Reshaping a nanobody against holo-[acyl-carrier-protein] synthase

The target is holo-[acyl-carrier-protein] synthase from the PVC group of bacteria.

Target sequence: MIYGIGTDIIEVARIRSMLERHGERARNRLLTEAEQAESEKFSDPAPHIAGRFAAKEAVLKALGTGLIGAMTWHDIEIQTDPHGRPTVTLSGEVAAEAEKRNIARIHLSISHTAEYATAQAVAEISAKTPPHKASGDEPGGTGNSINK

Starting nanobody, numbered sequentially along the chain: QVQLVESGGGVVQTGDSLMLSCTVSGHTFEDYLVGWFRQTPRKQREFVAAIDNIGALLIYGNSVKGRFTVSRDNAKNMVYLRMNSLKPEDTAVYFCAVGPANEGLLMKPGKYKYWGQGTQVTVSS

Here is the predicted structure of the unmutated complex.
Amino acid sequence: MIYGIGTDIIEVARIRSMLERHGERARNRLLTEAEQAESEKFSDPAPHIAGRFAAKEAVLKALGTGLIGAMTWHDIEIQTDPHGRPTVTLSGEVAAEAEKRNIARIHLSISHTAEYATAQAVAEISAKTPPHKASGDEPGGTGNSINK
Amino acid sequence: QVQLVESGGGVVQTGDSLMLSCTVSGHTFEDYLVGWFRQTPRKQREFVAAIDNIGALLIYGNSVKGRFTVSRDNAKNMVYLRMNSLKPEDTAVYFCAVGPANEGLLMKPGKYKYWGQGTQVTVSS
């Protein structure tokens, strides 16, 4: 079941201007150490950073919250798995809000051009848990479990 | 039935790294999110990290954020906890557990259905 959807779009030029004016201070505020390390692999990191920031904004919108209270941009980390899919890592107050909402999954898509970066996030909650039922071969908890 | 076996625990020094593994046997590992918890004597189990069934959503507890990394390999039915920059406060029995992927983010131990027996991690100064 969909809890919320978030979309964000950002001008790459705005991010480039911010990086030129504020440099490392801007990167440190917006990005985790891991995200900064990944951005440094690009000769022009502005489109990549714009994508990450759009993704964090989209995630917050999908959760139905802003960056409030003790939340920081470091509470949301965006990385890429070996198959090229974006992953979302939550911590701190953002993780606490996601737990309150029973968020089961966050789907994320990121795209950019030279001029714009955009991201979409879909937050899912469970409608119900399917019943689990052993059929005629039910183990019945008889002694073959090793989880003690 | 789902059975979980942790490995990789041991005694290390402050600042060291260690990788715990959790082998999950039985039916449909890809239907489960996986959580890591830890426990010291006389305390309730503390949430450490969780990863959803497809590896798209990850959660870390505040005390381990930036130092620990959870990952999973669905082809091998394995989950890993890489622990960097270990501190004496990280000394605990570490448990992996699985819960239904569709029940939401499971930072509370009571929502997990199957548990491993735990592996001891001891960090000395």

Every structure and binding outcome here comes from a structure prediction model, and none has been measured in an experiment.

What does Leu57Arg + Asn102Arg + Lys108Arg do to the starting nanobody? Leu57, in CDR2, nestles against the target's Val88, Leu90, Arg105 and Ile106. In CDR3, Asn102 makes a backbone hydrogen bond to target Ser126, and Lys108 grazes target Glu99. The candidate scores below the start, which remains the current lead. The model cannot place it reliably, possibly because a charge at position 57 suits those largely hydrophobic surroundings poorly.

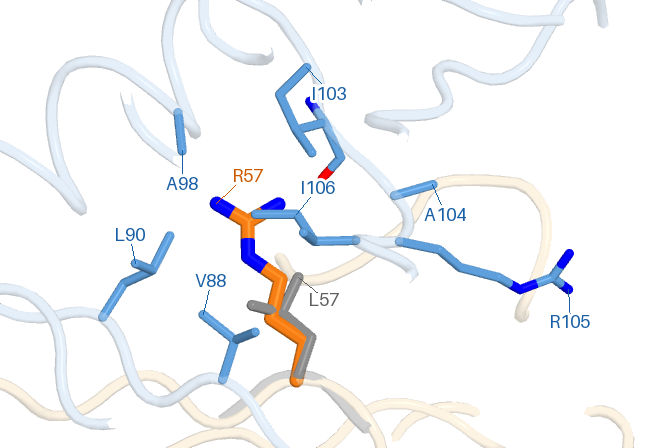
Leu57Arg is overlaid on the earlier pose near target Val88, Leu90 and Ile106, with the old side chain gray, the new one orange and target residues blue. Here and below, any dashes link polar atoms that lie close in one sampled model; the description keeps to bonds found in a majority of the models.

What about Leu33Asp, at a CDR1 position with no lasting target contact? Predicted affinity is much higher, and this becomes the current lead. Asp33 makes no lasting contact either, but the binder's Asp52 gains a salt bridge to target Arg105, and its Ile54 and Ala56 settle against the same arginine. Binder Leu105 loses a backbone hydrogen bond to target Ile103. The benefit appears indirect, perhaps through a change in how the loops sit.

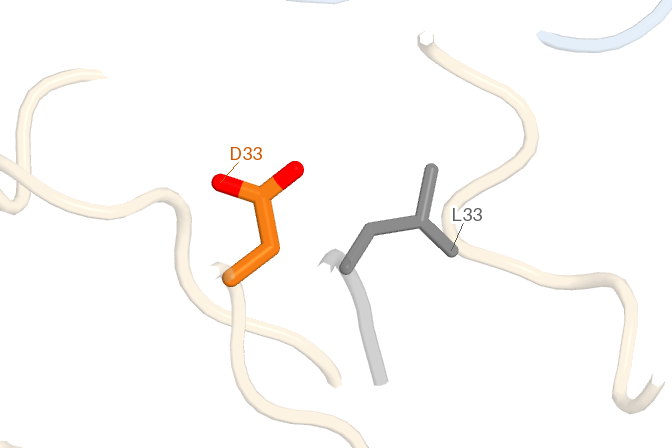
Leu33Asp is shown with no target residue near enough to draw.

How does Ile54Tyr + Met107His + Pro109Leu fare? Ile54 leans on target Arg105. In CDR3, Met107 rests against target Glu99 and hydrogen bonds to it through the backbone, while Pro109 has no regular partner. The candidate scores far below the current lead. No dependable pose emerges to show which substitution is responsible.

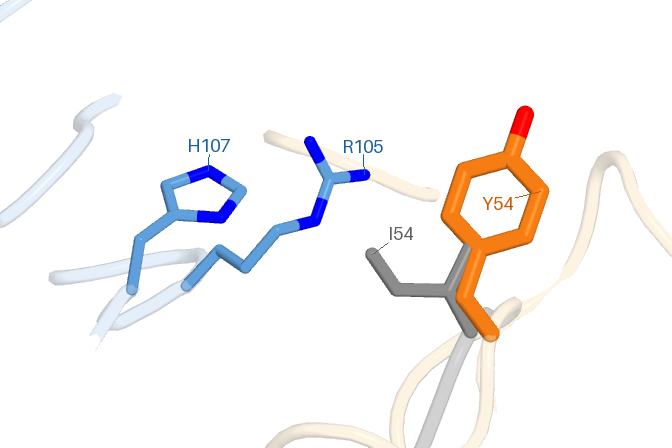
Ile54Tyr is overlaid on the earlier pose beside target Arg105 and His107.

What happens in CDR3 with Gly104Pro + Leu105Met? Gly104 skims the target's Asn102, Ile103 and Ala104, and Leu105 lies against that same Asn102. Predicted affinity is lower. Pro104 now meets target Asn102 and Ala104, and Met105 reaches target Glu99, but binder Leu106 loses its packing against target Ala104, as does binder Ala56 against target Arg105. Proline may stiffen the loop into a less suitable shape, though it is not tested alone.

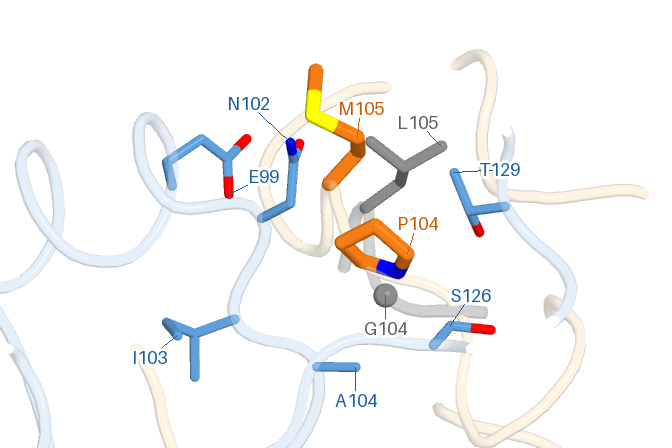
Gly104Pro + Leu105Met appears with target Glu99, Asn102 and Ala104.

What follows from Asp52Thr, at the CDR2 residue that forms a salt bridge with target Arg105? It scores far below the current lead. Thr52 only brushes target Ala104. The binder's Ile54 and Ala56 also lose their packing against Arg105, and its Leu57 against target Val88. Neutral threonine cannot replace the charge pair, which probably steadies much of the loop.

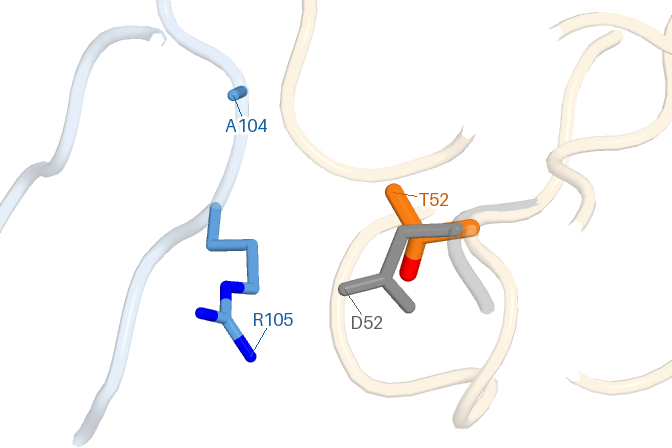
Asp52Thr is drawn beside target Ala104 and Arg105.

How does Met107Phe do, given methionine's packing and backbone hydrogen bond with target Glu99? Predicted affinity is much lower, and the model finds no convincing placement. A flexible, unbranched side chain may fit against this target helix more easily than a rigid ring.

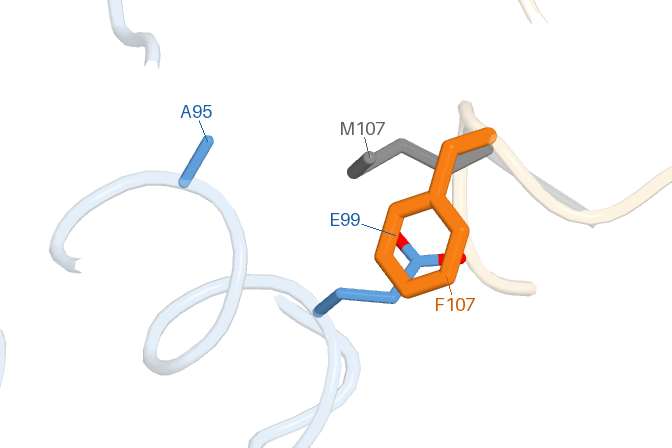
Met107Phe is overlaid on the earlier pose near target Ala95 and Glu99.

And Asp52Tyr + Gly104Arg? Asp52 pairs with target Arg105, while Gly104 lightly touches target residues 102 to 104. This candidate scores far below the current lead, with its pose unresolved. Losing the salt bridge is a likely cause, as with Asp52Thr, although the added arginine may contribute.

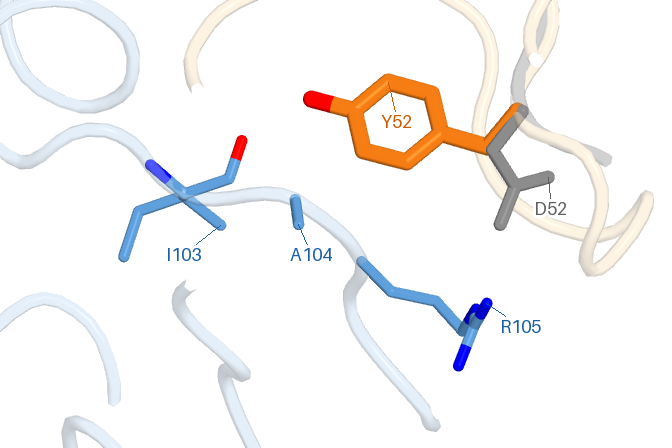
Asp52Tyr is overlaid on the earlier pose by target Ile103, Ala104 and Arg105.

Where does Ile59Pro + Leu105Phe + Pro109Met land? Ile59, in CDR2, grazes target Leu90 and Ala95, Leu105 rests on target Asn102, and Pro109 has no lasting contact. It scores far below the current lead and yields no trustworthy pose. Binder Leu58 and Tyr60 both hydrogen bond to the backbone of a target strand, so a proline between them could distort that pairing.

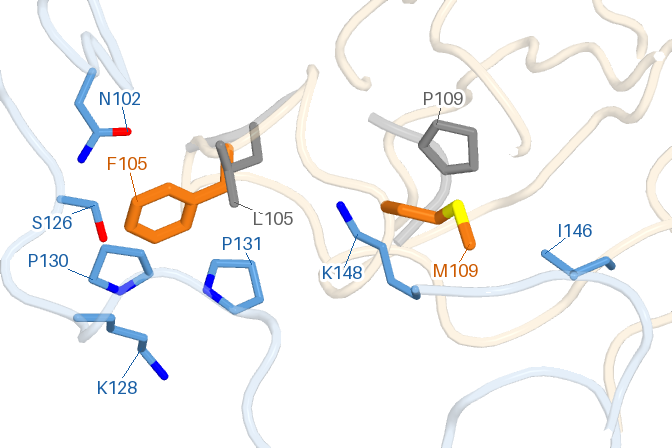
Leu105Phe + Pro109Met is shown with target residues including Asn102 and Ser126.

What comes of exchanging hydrophobic residues in Leu57Ile + Ile59Met + Leu105Ile? Leu57 sits among target Val88, Leu90, Arg105 and Ile106, Ile59 brushes target Leu90 and Ala95, and Leu105 meets target Asn102. Predicted affinity is much lower, and the binder's placement is uncertain. With the chemistry so similar, side-chain shape probably matters at one or more of these positions.

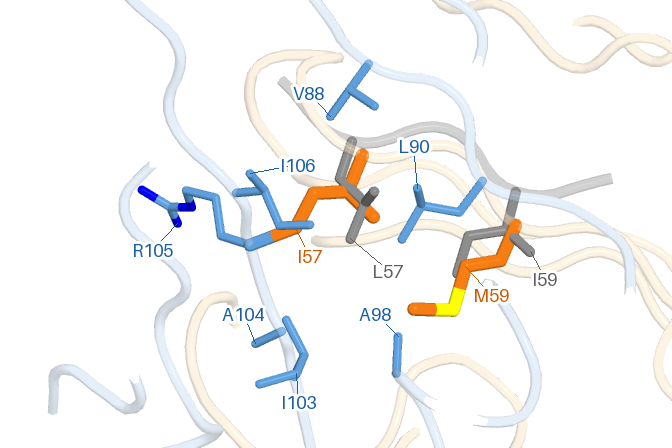
Leu57Ile + Ile59Met appears near target Val88, Leu90 and Ile106.

What is the effect of Ala56Val + Ile59Trp? Ala56 shares a backbone hydrogen bond with target Val88 and touches target Arg105, while Ile59 only skims target Leu90 and Ala95. The pair scores far below the current lead. No reliable pose results, but either larger side chain might crowd CDR2 where it meets the target strand.

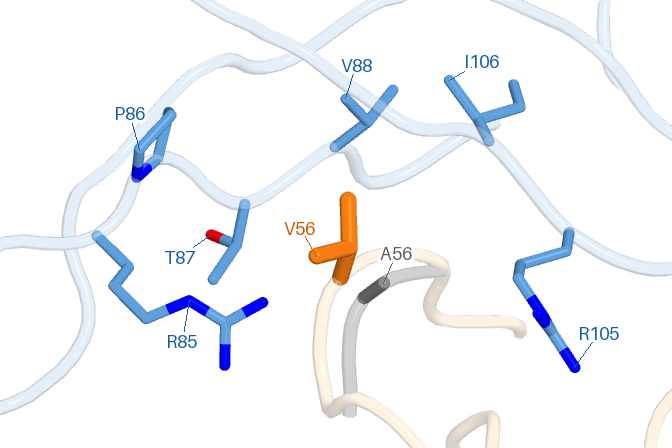
Ala56Val is drawn with target Thr87, Val88 and Arg105.

How about Leu106Phe + Lys113Gln, both in CDR3? Leu106 lies against target Ala104 and makes a backbone hydrogen bond to target Glu99, whereas Lys113 has no regular partner. Predicted affinity is much higher, and both substitutions join Leu33Asp in the current lead. Phe106 keeps leucine's contacts, and Gln113 still has no partner. Binder Ala56 and Lys108 stop packing against target Arg105 and Glu99, respectively. These contacts do not explain the gain, and neither substitution can take sole credit.

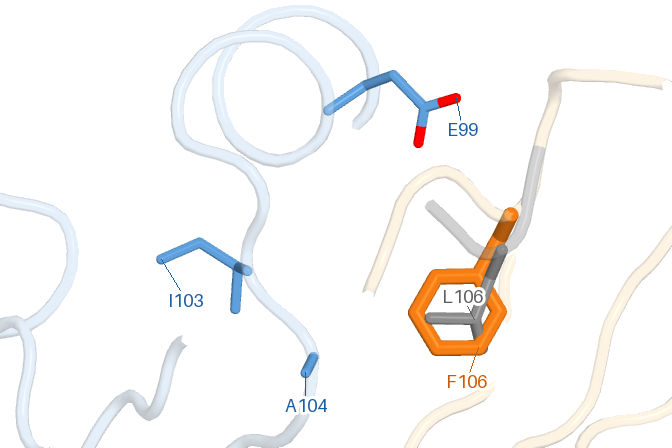
Leu106Phe is shown beside target Glu99, Ile103 and Ala104.

What does Ala56Leu do to a residue now contacting only the backbone of target Val88? Predicted affinity is much lower, with no settled pose. Since this substitution stands alone, it suggests that the close approach of the two backbones leaves little room for a large side chain.

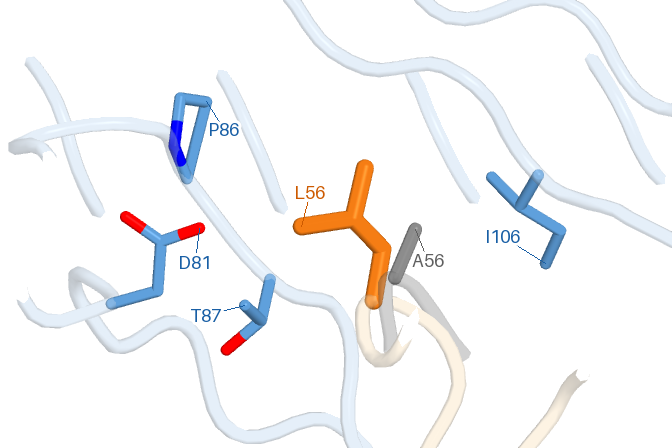
Ala56Leu is overlaid on the earlier pose near target Pro86, Thr87 and Ile106.

How does Glu103Arg + Met107Phe compare? Glu103, in CDR3, touches target Ser126, and Met107 lies across target Ala95 and Glu99, with a backbone hydrogen bond to the latter. The candidate scores far below the current lead. Arg103 makes a backbone hydrogen bond to Ser126, and Phe107 keeps the Glu99 contacts but no longer packs against Ala95. The pose shifts, and binder Lys65 loses its hydrogen bond to the backbone of target His74. Its earlier result makes Met107Phe a likely contributor.

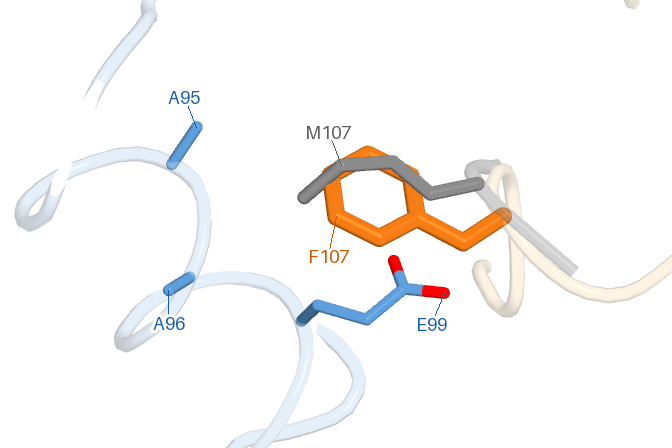
Met107Phe appears with target Ala95, Ala96 and Glu99.

What do the aromatic rings of Ala56Phe + Leu58Phe + Gln113Tyr bring? Ala56 pairs with the backbone of target Val88. Leu58 does so with target Val88 and Leu90 while resting on Thr89 between them, and Gln113 has no lasting contact. Predicted affinity is much lower, and the model cannot position the binder with confidence. Crowding at position 56 would fit the valine and leucine results, though the other substitutions may matter too.

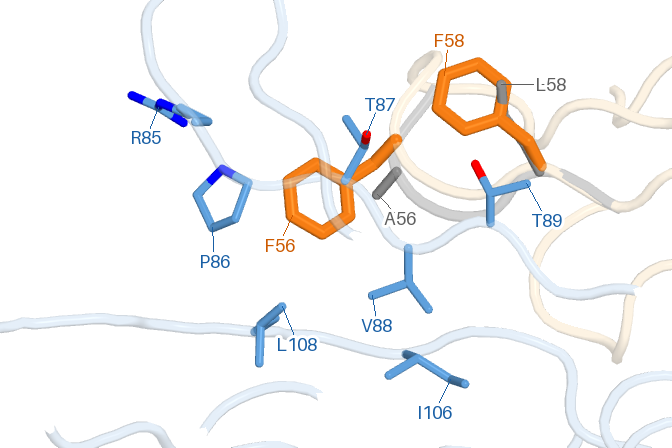
Ala56Phe + Leu58Phe is overlaid on the earlier pose along target Thr87, Val88 and Thr89.

What happens with Ile54Asp + Asn102Gly + Leu105Gly? The binder's Ile54 leans on target Arg105, and its Asn102 hydrogen bonds to that arginine. Its Leu105 now only grazes the target's Glu99 and Asn102. This candidate scores above the current lead and replaces it. Asp54 and Gly102 touch the target only lightly, but Gly105 makes a backbone hydrogen bond to target Asn102, and binder Lys108 gains a salt bridge to target Glu99. The glycines may let CDR3 settle differently, and Asp54 may suit the positive charge nearby, but their effects cannot be separated.

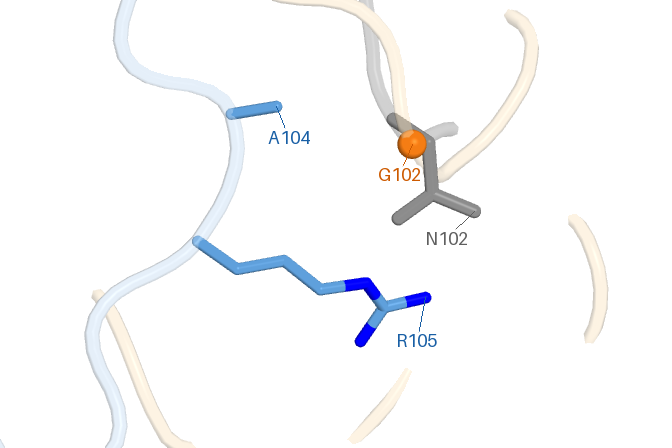
Asn102Gly is drawn near target Ala104 and Arg105.

Where does Asp54Ser + Leu57Ser + Gly102Ala leave things? Asp54 brushes target Arg105, Gly102 skims target Ala104, Arg105 and Ser126, and Leu57 still sits among target Val88, Leu90, Arg105 and Ile106. Predicted affinity is much lower. Ser57 trades that packing for a hydrogen bond to the backbone of Ile106. Ser54 and Ala102 remain marginal, while binder Glu103 gains contact with target Ser126. The lost hydrophobic packing seems the likeliest cost.

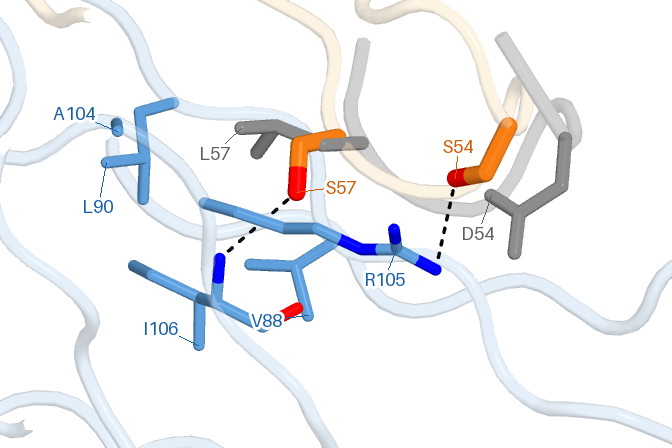
Asp54Ser + Leu57Ser is shown with target Val88, Leu90, Arg105 and Ile106.

What does Pro109Ala change, at a residue with no regular target partner? It scores about level with the current lead and is not carried forward. Ala109 has no steady contact either, which suggests that the proline ring is not essential.

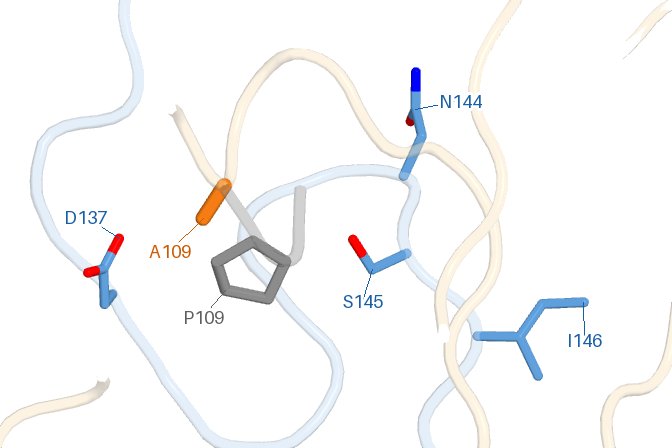
Pro109Ala appears with target Asp137, Asn144, Ser145 and Ile146.

The best design overall carries Leu33Asp + Ile54Asp + Asn102Gly + Leu105Gly + Leu106Phe + Lys113Gln. It scores far above the start, and its interface is predicted with confidence.

Final sequence: QVQLVESGGGVVQTGDSLMLSCTVSGHTFEDYDVGWFRQTPRKQREFVAAIDNDGALLIYGNSVKGRFTVSRDNAKNMVYLRMNSLKPEDTAVYFCAVGPAGEGGFMKPGKYQYWGQGTQVTVSS

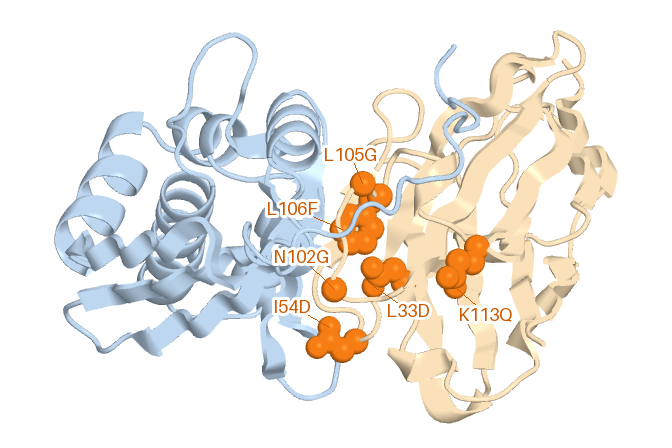
The final complex has the target in pale blue and the binder in pale orange, with side chains that differ from the start as orange spheres.

Against this target, the predictions favor a binder whose Ala56, Leu58 and Tyr60 pair their backbones with the target strand at Val88 and Leu90. They prefer a small residue at position 56 and leucine at 57, against target Val88, Leu90 and Ile106. Framework residues extend the interface, Asn62 to target Gly92 and Lys65 to target His74, Asp75 and Ser91, although no candidate varies them. Aspartate is favored at position 33, apparently indirectly, and at 52, even though the final design's hydrogen bond to target Arg105 comes from binder Asn53.

In CDR3, the favored arrangement gathers around target Glu99, with backbone hydrogen bonds from Phe106 and Met107, a flexible methionine side chain across the helix, and a salt bridge from Lys108. Phe106 and the glycines at 102 and 105 are supported only as parts of combinations. The predictions argue against bulk at binder position 56, polar or charged residues at 57, removing the acid at 52 and rings at 107.